Nanobody substitutions against ARAD1D48334p

The target is ARAD1D48334p from saccharomyceta, possibly a single domain of the protein.

Target sequence: MAEDGRYIVRFKASATDDEYKKTIEGIKAAGGKVTHEYTLFKGFAAYLPQGHLTTLSTHPAVDEVENDQQVHTQ

Starting nanobody, numbered sequentially along the chain: QVQLVESGGGLVQAGGSLRLSCAASGFTSSIIVNAWYRQAPGKEREWVAAIPTSSGSTRYADSVKGRFTISRDNAKNTVYLQMNSLKPEDTAVYYCNVYTIDSSGYYDSYWGQGTQVTVSA

The two are predicted to dock like this:
Amino acid sequence: MAEDGRYIVRFKASATDDEYKKTIEGIKAAGGKVTHEYTLFKGFAAYLPQGHLTTLSTHPAVDEVENDQQVHTQ
Amino acid sequence: QVQLVESGGGLVQAGGSLRLSCAASGFTSSIIVNAWYRQAPGKEREWVAAIPTSSGSTRYADSVKGRFTISRDNAKNTVYLQMNSLKPEDTAVYYCNVYTIDSSGYYDSYWGQGTQVTVSA
Repeated sequence: MAEDGRYIVRFKASATDDEYKKTIEGIKAAGGKVTHEYTLFKGFAAYLPQGHLTTLSTHPAVDEVENDQQVHTQ
Repeated sequence: QVQLVESGGGLVQAGGSLRLSCAASGFTSSIIVNAWYRQAPGKEREWVAAIPTSSGSTRYADSVKGRFTISRDNAKNTVYLQMNSLKPEDTAVYYCNVYTIDSSGYYDSYWGQGTQVTVSA
């Protein structure tokens, strides 16, 4: 059971490295898959374990969580 | 108060077996993963096994696959590590590790104090 699709998780610039690393480690440990970590900002793309989307969306150090599977043809 | 209590370590001869237990108590955050790590003298702590609470899909380090089995008793809030076919290189302090997520979305991790496993040739 996992969230449907891949998500981009962006942390606030003020987020600590420890909070960021613990989040990635917790997601991987729970069976998620981090497919990319960005270098221009603190963030990653991942397939999330069930329930983690809601929890990450309320995380105080997280700026934004976006679904990465929407396609617009215009 | 959060506590992780490991037990079951000891001295065993090569080829032998041990079963480690880790009882968790006092957690107010949701436990999302139970894991075991180990640290041999002079080496960095290394991951051994994990079991997520949602899926139950166990994962293992290559060095222990086929020999170690992680399991969880949800009623007792206890995780186990069955270690079979032990080798001298398995000698280490074994640490229980728990990952949590709170209602505000913060991830955290907690560690037990460790239990010594010594495997003699």

All structures and binding effects described here are predicted by computation, and none has been measured in the laboratory.

Design 1. The combination of P52I, Y99H and D108M is predicted to be harmful relative to the reference, the best design so far, which here is the starting nanobody. In the reference, binder Tyr99 in CDR3 lies against target Glu25, Gly26 and Ala29, binder Asp108 forms a salt bridge with target Lys22, and binder Pro52 in CDR2 grazes target Ala30. The variant has no reliable binding pose. Methionine cannot keep the salt bridge, which may contribute.

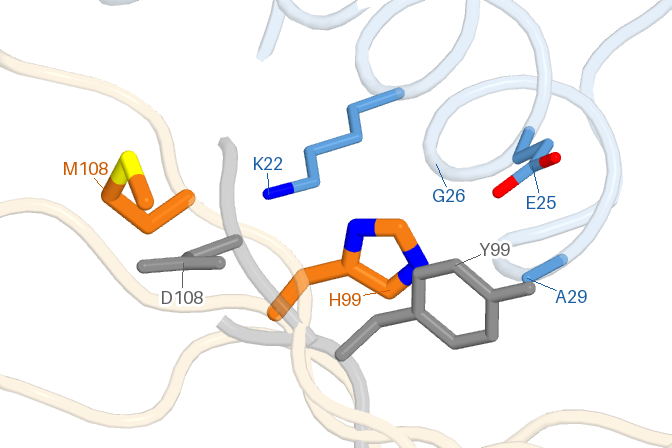
Y99H and D108M with target Lys22, Glu25, Gly26 and Ala29, with old side chains gray, new ones orange and target residues blue. The close-ups each come from a single predicted structure, whose polar contacts are dashed; the text goes by what most predictions agree on, which may be fewer bonds.

Design 2. Together, R59F, Y99R and S104L are predicted to be harmful. Binder Arg59 in CDR2 hydrogen-bonds to the backbone of target Lys28 and Ala29, which a phenylalanine side chain cannot do. Arginine at 99 puts a flexible, charged group where a ring meets the target helix, while binder Ser104 has little contact to lose. The variant cannot be placed with confidence.

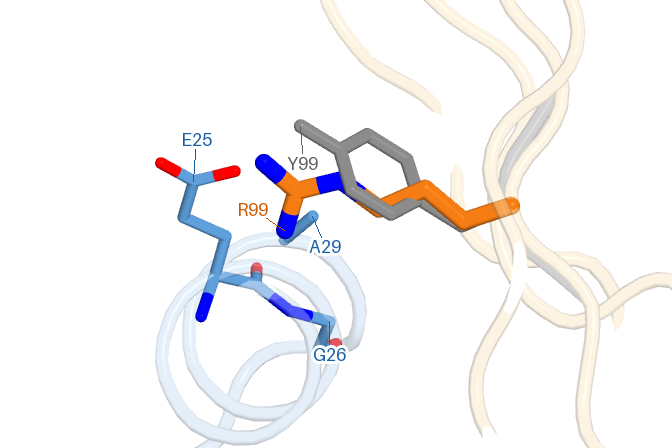
Y99R, overlaid on the reference pose, with target Glu25, Gly26 and Ala29.

Design 3. R59S, D102P and D108T are predicted to be harmful as a set. Serine is probably too short to reach the backbone that binder Arg59 binds, and threonine at 108 has no charge to pair with target Lys22. Binder Asp102 only brushes target Thr55, but proline could constrain CDR3. No dependable pose emerges to separate these effects.

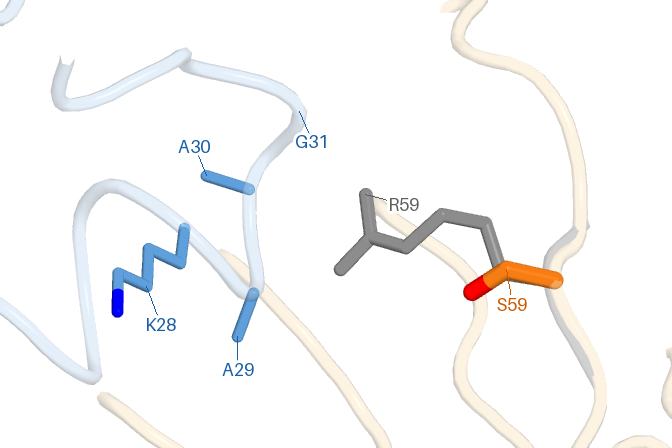
R59S, overlaid on the reference pose, with target Lys28, Ala29, Ala30 and Gly31.

Design 4. With S104D, Y106N and Y107F, the predicted effect is harmful. Binder Tyr106 rests on target Glu19, His59 and Pro60. Binder Tyr107 sits between two helices, against target Lys22, Thr23, Gly26, Ile27, His52 and Leu56, and hydrogen-bonds to His52. Losing one ring and the other's hydroxyl may explain why the pose becomes uncertain.

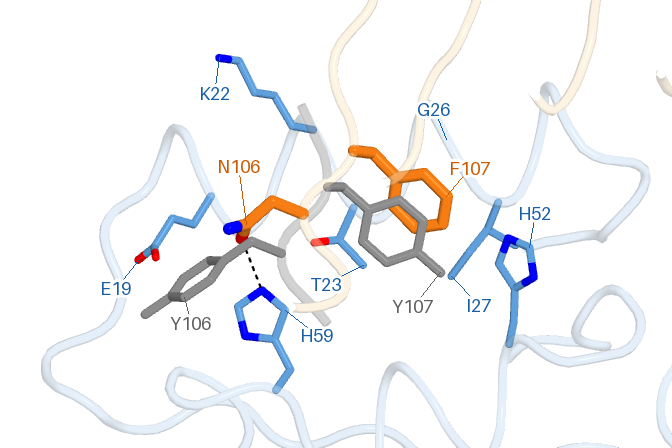
Y107F and Y106N with target residues including Glu19, Lys22, His52 and His59.

Design 5. S104T, Y107F and D108E are each conservative, yet jointly they are predicted to be harmful. Phenylalanine again lacks the hydroxyl for target His52, and glutamate keeps the charge facing target Lys22 but on a longer side chain. Without a trustworthy pose, it is unclear whether that salt bridge survives.

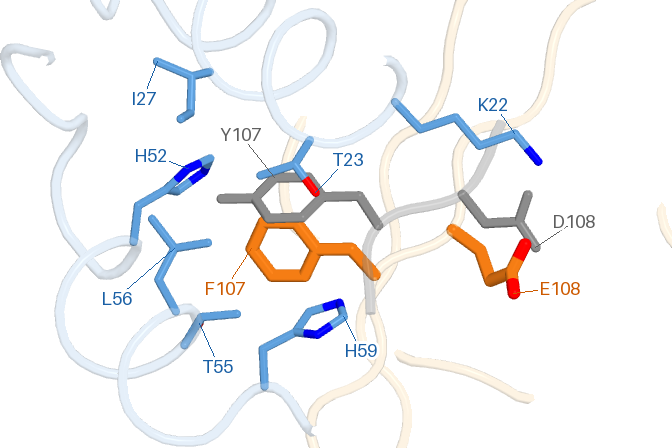
Y107F and D108E with target residues including Lys22, Thr23, His52 and Leu56.

Design 6. The set V33T, R59T and Y107M is predicted to be harmful. Binder Val33 in CDR1 covers target Ala29 and Ala30, a small nonpolar patch that threonine may suit less well. The design also gives up the reach of binder Arg59 and the ring of binder Tyr107, and its placement is unresolved.

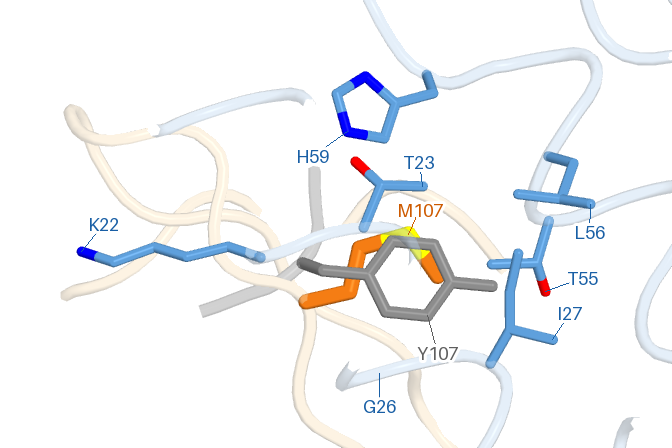
Y107M with target residues including Thr23, Gly26, Ile27 and Leu56.

Design 7. Introducing D102H, Y106W and Y107T is predicted to be harmful. Threonine would fill little of the space that binder Tyr107 occupies between the target helices, and tryptophan at 106 needs more room by target His59 and Pro60. Either could account for the lack of a settled pose.

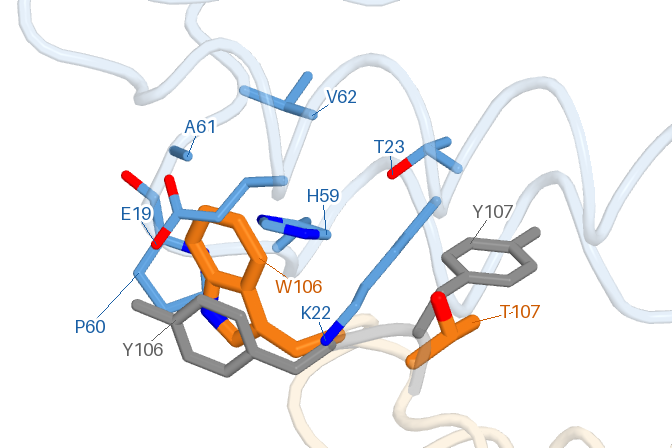
Y107T and Y106W, overlaid on the reference pose, with target residues including Glu19, Thr23, His59 and Pro60.

Design 8. V33I, Y99S and Y107E in combination are predicted to be harmful. Both CDR3 rings that flank target Gly26 are removed, and glutamate brings a charge toward target Ile27 and Leu56, where burial would probably be costly. No convincing complex is found.

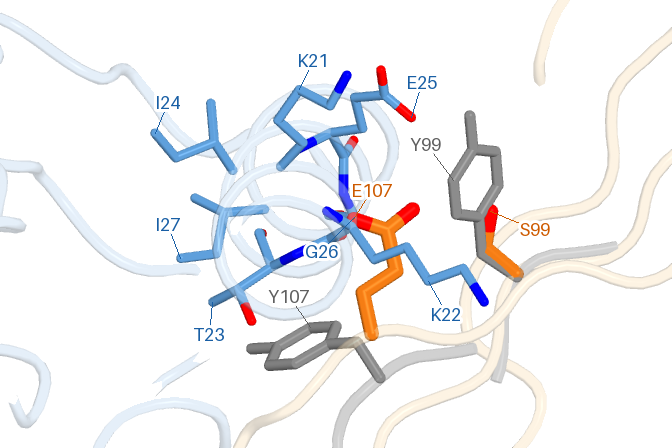
Y107E and Y99S, overlaid on the reference pose, with target Lys21 through Ile27.

Design 9. On its own, Y107F is predicted to be harmful. The substitution removes only the hydroxyl, and with it the means of hydrogen-bonding to target His52, yet the pose is no longer well defined. In the starting background, that bond probably helps hold CDR3 in place.

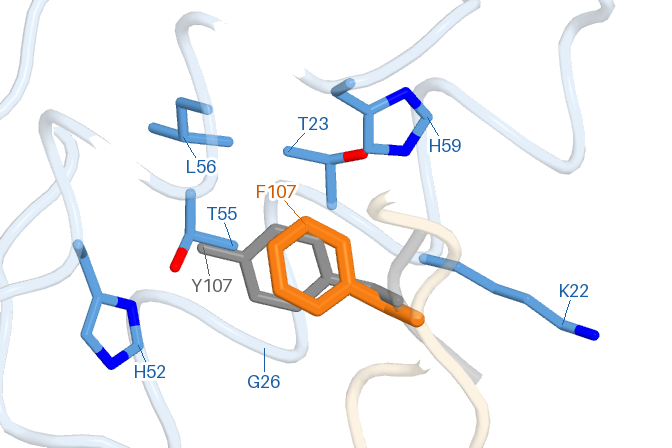
Y107F with target residues including Thr23, His52, Thr55 and Leu56.

Design 10. The single substitution V33I is predicted to be harmful. Isoleucine adds one carbon where binder Val33 meets target Ala29 and Ala30, and the variant has no reliable pose. The fit may be tight in this background, but the contacts do not establish a cause.

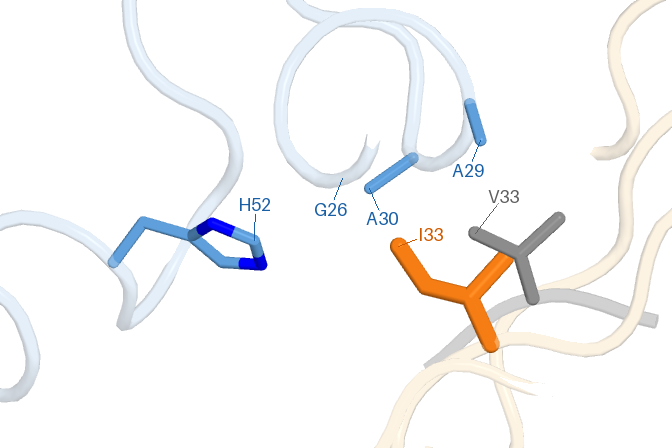
V33I with target Gly26, Ala29, Ala30 and His52.

Design 11. For V33T, P52E and S109D, the predicted effect is harmful. The first two bring a hydroxyl and a charge next to the nonpolar target Ala30, a plausible mismatch. Binder Ser109 has no persistent contact in the reference. The variant's position on the target is uncertain.

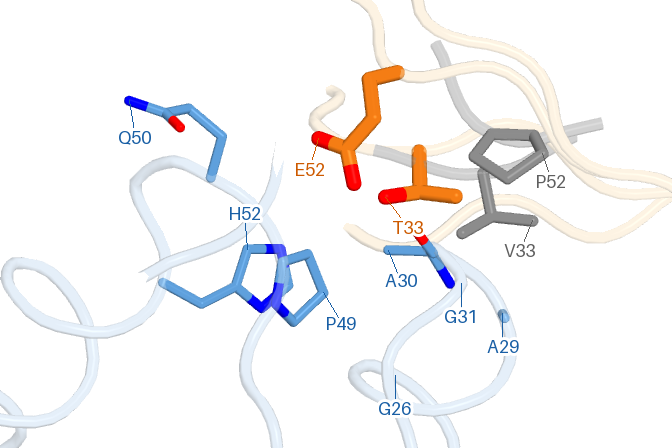
V33T and P52E with target residues including Ala29, Ala30, Gly31 and Pro49.

Design 12. The combination of I32L, Y99F and Y107F is predicted to be helpful. The nanobody shifts on the target. Binder Phe107 now packs against target Thr23, Thr55, Leu56 and His59, without the bond to His52, and binder Phe99 lies on target Lys22 and Gly26. The light contact of binder position 32 moves from target Gly26 and His52 to Thr55, and binder Arg59 gains a salt bridge with target Asp4. Since Y107F alone is predicted to be harmful, it appears to need one or both companions, perhaps to reach a pose where the hydroxyl is dispensable. All three substitutions enter the reference.

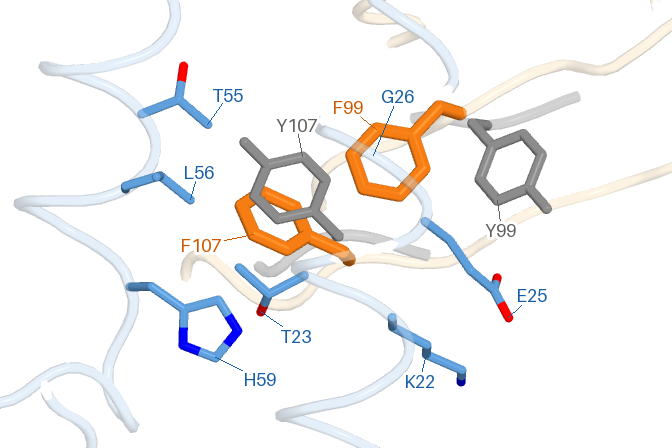
Y107F and Y99F with target residues including Lys22, Gly26, Leu56 and His59.

Design 13. L32F, S55T and F99L are predicted to be strongly harmful, and the reference stays unchanged. Leucine at 99 remains hydrophobic but lacks the flat face that binder Phe99 presents to target Lys22 and Gly26. Binder Leu32 and Ser55 make only marginal contacts, though a ring at 32 could crowd target Thr55. With no credible pose, the cause remains open.

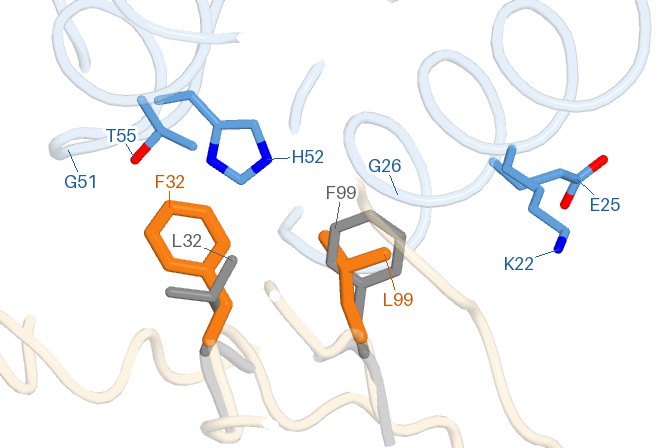
F99L and L32F with target residues including Lys22, Gly26, His52 and Thr55.

Design 14. I101Q alone is predicted to be strongly helpful. Binder Ile101 in CDR3 scarcely reaches target Thr55 in the shifted pose, whereas glutamine hydrogen-bonds to the backbone of Thr55 and to target Thr58. Its long side chain and terminal amide seem well matched to this polar end of the helix, outweighing the lost packing of binder Phe99 on target Lys22. This design becomes the reference.

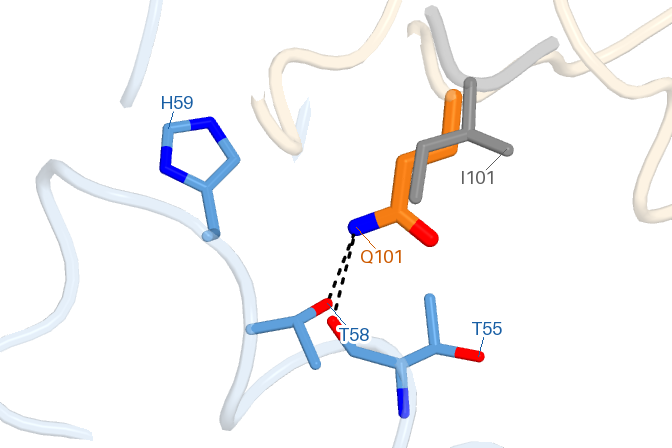
I101Q with target Thr55, Thr58 and His59.

Design 15. Taken together, A35W, Q101S and Y106L are predicted to be strongly harmful. Binder Ala35 in CDR1 packs against target Ala29, probably leaving little room for tryptophan. Serine is likely too short for the hydrogen bonds of binder Gln101, and leucine removes the ring over target Glu19, His59 and Pro60. The variant finds no clear pose, and none of these substitutions is kept.

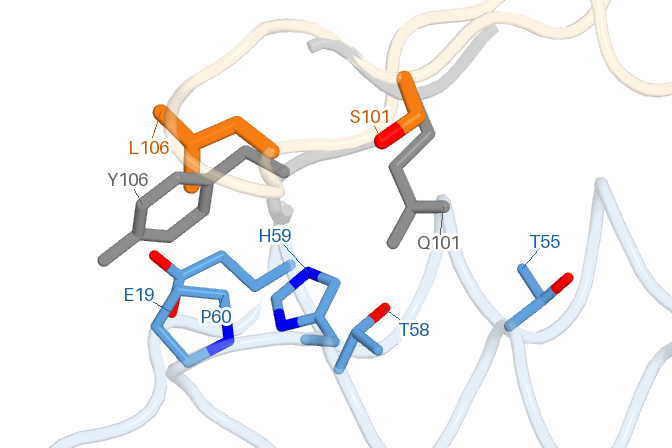
Y106L and Q101S, overlaid on the reference pose, with target Glu19, Thr55, Thr58, His59 and Pro60.

Design 16. V33I, N34M and P52F are predicted to be helpful as a group and are carried forward. Binder Ile33 covers target Ala29 as well as Ala30, where valine reaches only Ala30. Binder Phe52 also packs on Ala30, which proline no longer contacts, while position 34 stays out of steady contact. Elsewhere, binder Arg59 moves its backbone hydrogen bond from target Gly31 to Ala30, and binder Phe99 and Asp108 gain packing on target His52 and Lys22, respectively. Binder Ala50 leaves target Ala30, and binder Gln101 loses its bond to target Thr55. Fuller nonpolar cover of the alanines may explain the gain, although design 10 shows that any benefit of V33I depends on its surroundings.

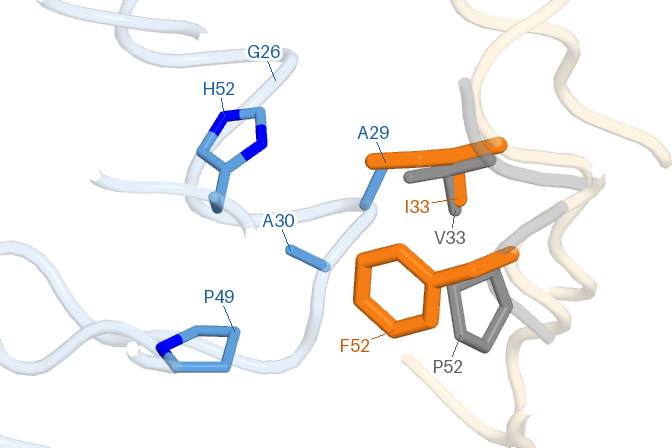
V33I and P52F with target Gly26, Ala29, Ala30, Pro49 and His52.

Design 17. Restoring starting residues with I33V, F99Y and F107Y is predicted to be strongly harmful. Valine trims the cover over target Ala29 and Ala30. Hydroxyls return to binder Phe99, now against target Gly26 and His52, and to binder Phe107, beside target Leu56. The shifted interface may have no place for them, but the pose is too uncertain to tell. The reference is retained.

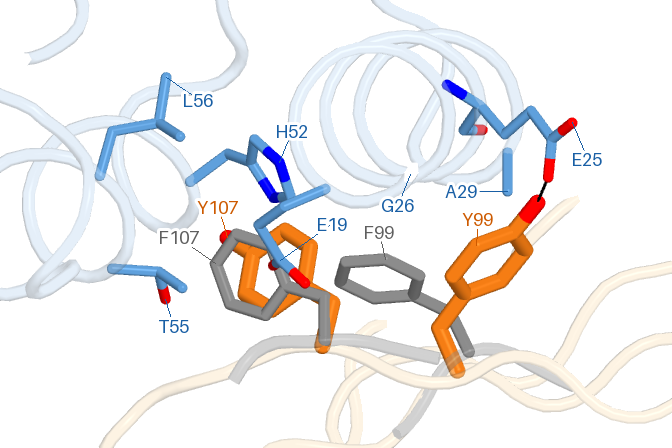
F107Y and F99Y with target residues including Gly26, His52, Thr55 and Leu56.

Design 18. S30R, L32V and S55D together are predicted to be helpful and join the reference. Binder positions 30 in CDR1 and 55 in CDR2 have no steady target contact before or after, and Val32 grazes target Thr55 as leucine does. Binder Gln101 regains its bond to the backbone of target Thr55, and packing on target Lys22 passes from binder Asp108 to Phe107. The substituted residues' own contacts do not explain the gain, which may be indirect.

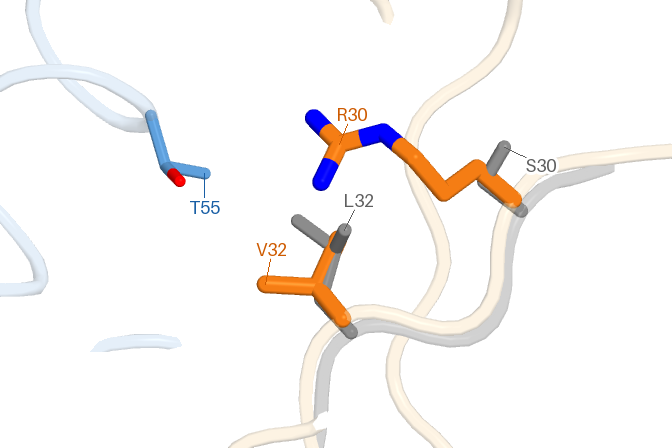
L32V and S30R with target Thr55.

Design 18 is the best overall, predicted to bind much better than the starting nanobody and with a confidently modelled interface. Relative to the start, it carries S30R, I32V, V33I, N34M, P52F, S55D, Y99F, I101Q and Y107F.

Final sequence: QVQLVESGGGLVQAGGSLRLSCAASGFTSRIVIMAWYRQAPGKEREWVAAIFTSDGSTRYADSVKGRFTISRDNAKNTVYLQMNSLKPEDTAVYYCNVFTQDSSGYFDSYWGQGTQVTVSA

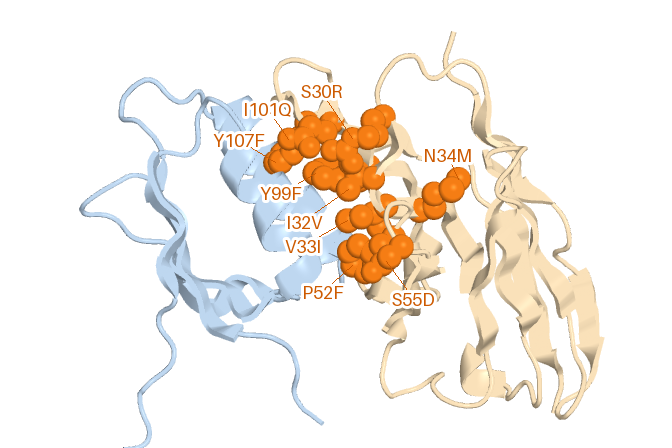
The final complex, with the target pale blue, the binder pale orange and side chains that differ from the start as orange spheres.

Against this target, the predictions favor aromatic CDR3 residues along the two helices: Phe99 on target Gly26 and His52, Tyr106 on target Glu19, His59 and Pro60, and Phe107 on target Lys22, Thr23, Thr55, Leu56 and His59. Around target Ala29 and Ala30, they favor nonpolar cover from binder Ile33, Phe52 and framework Trp47, with Trp47 and framework Tyr37 also hydrogen-bonding to the Ala29 backbone.

Polar side chains are favored where they reach a partner. The clearest case is binder Gln101, which bonds to target Thr55 and Thr58 and gives the only gain traced to a single substitution. Binder Arg59 pairs with target Asp4 and the Ala30 backbone, binder Asp108 with target Lys22, and binder Ser109 with target Glu25.

The predictions argue against nonaromatic residues at binder positions 99, 106 and 107, replacing Arg59 or Asp108, shortening Gln101, adding bulk at 35, and placing polar groups at 33 or 52, although these were tested only in combinations. They also caution against transferring substitutions singly: Y107F and V33I are each predicted to be harmful alone in the starting nanobody, yet both belong to the best design.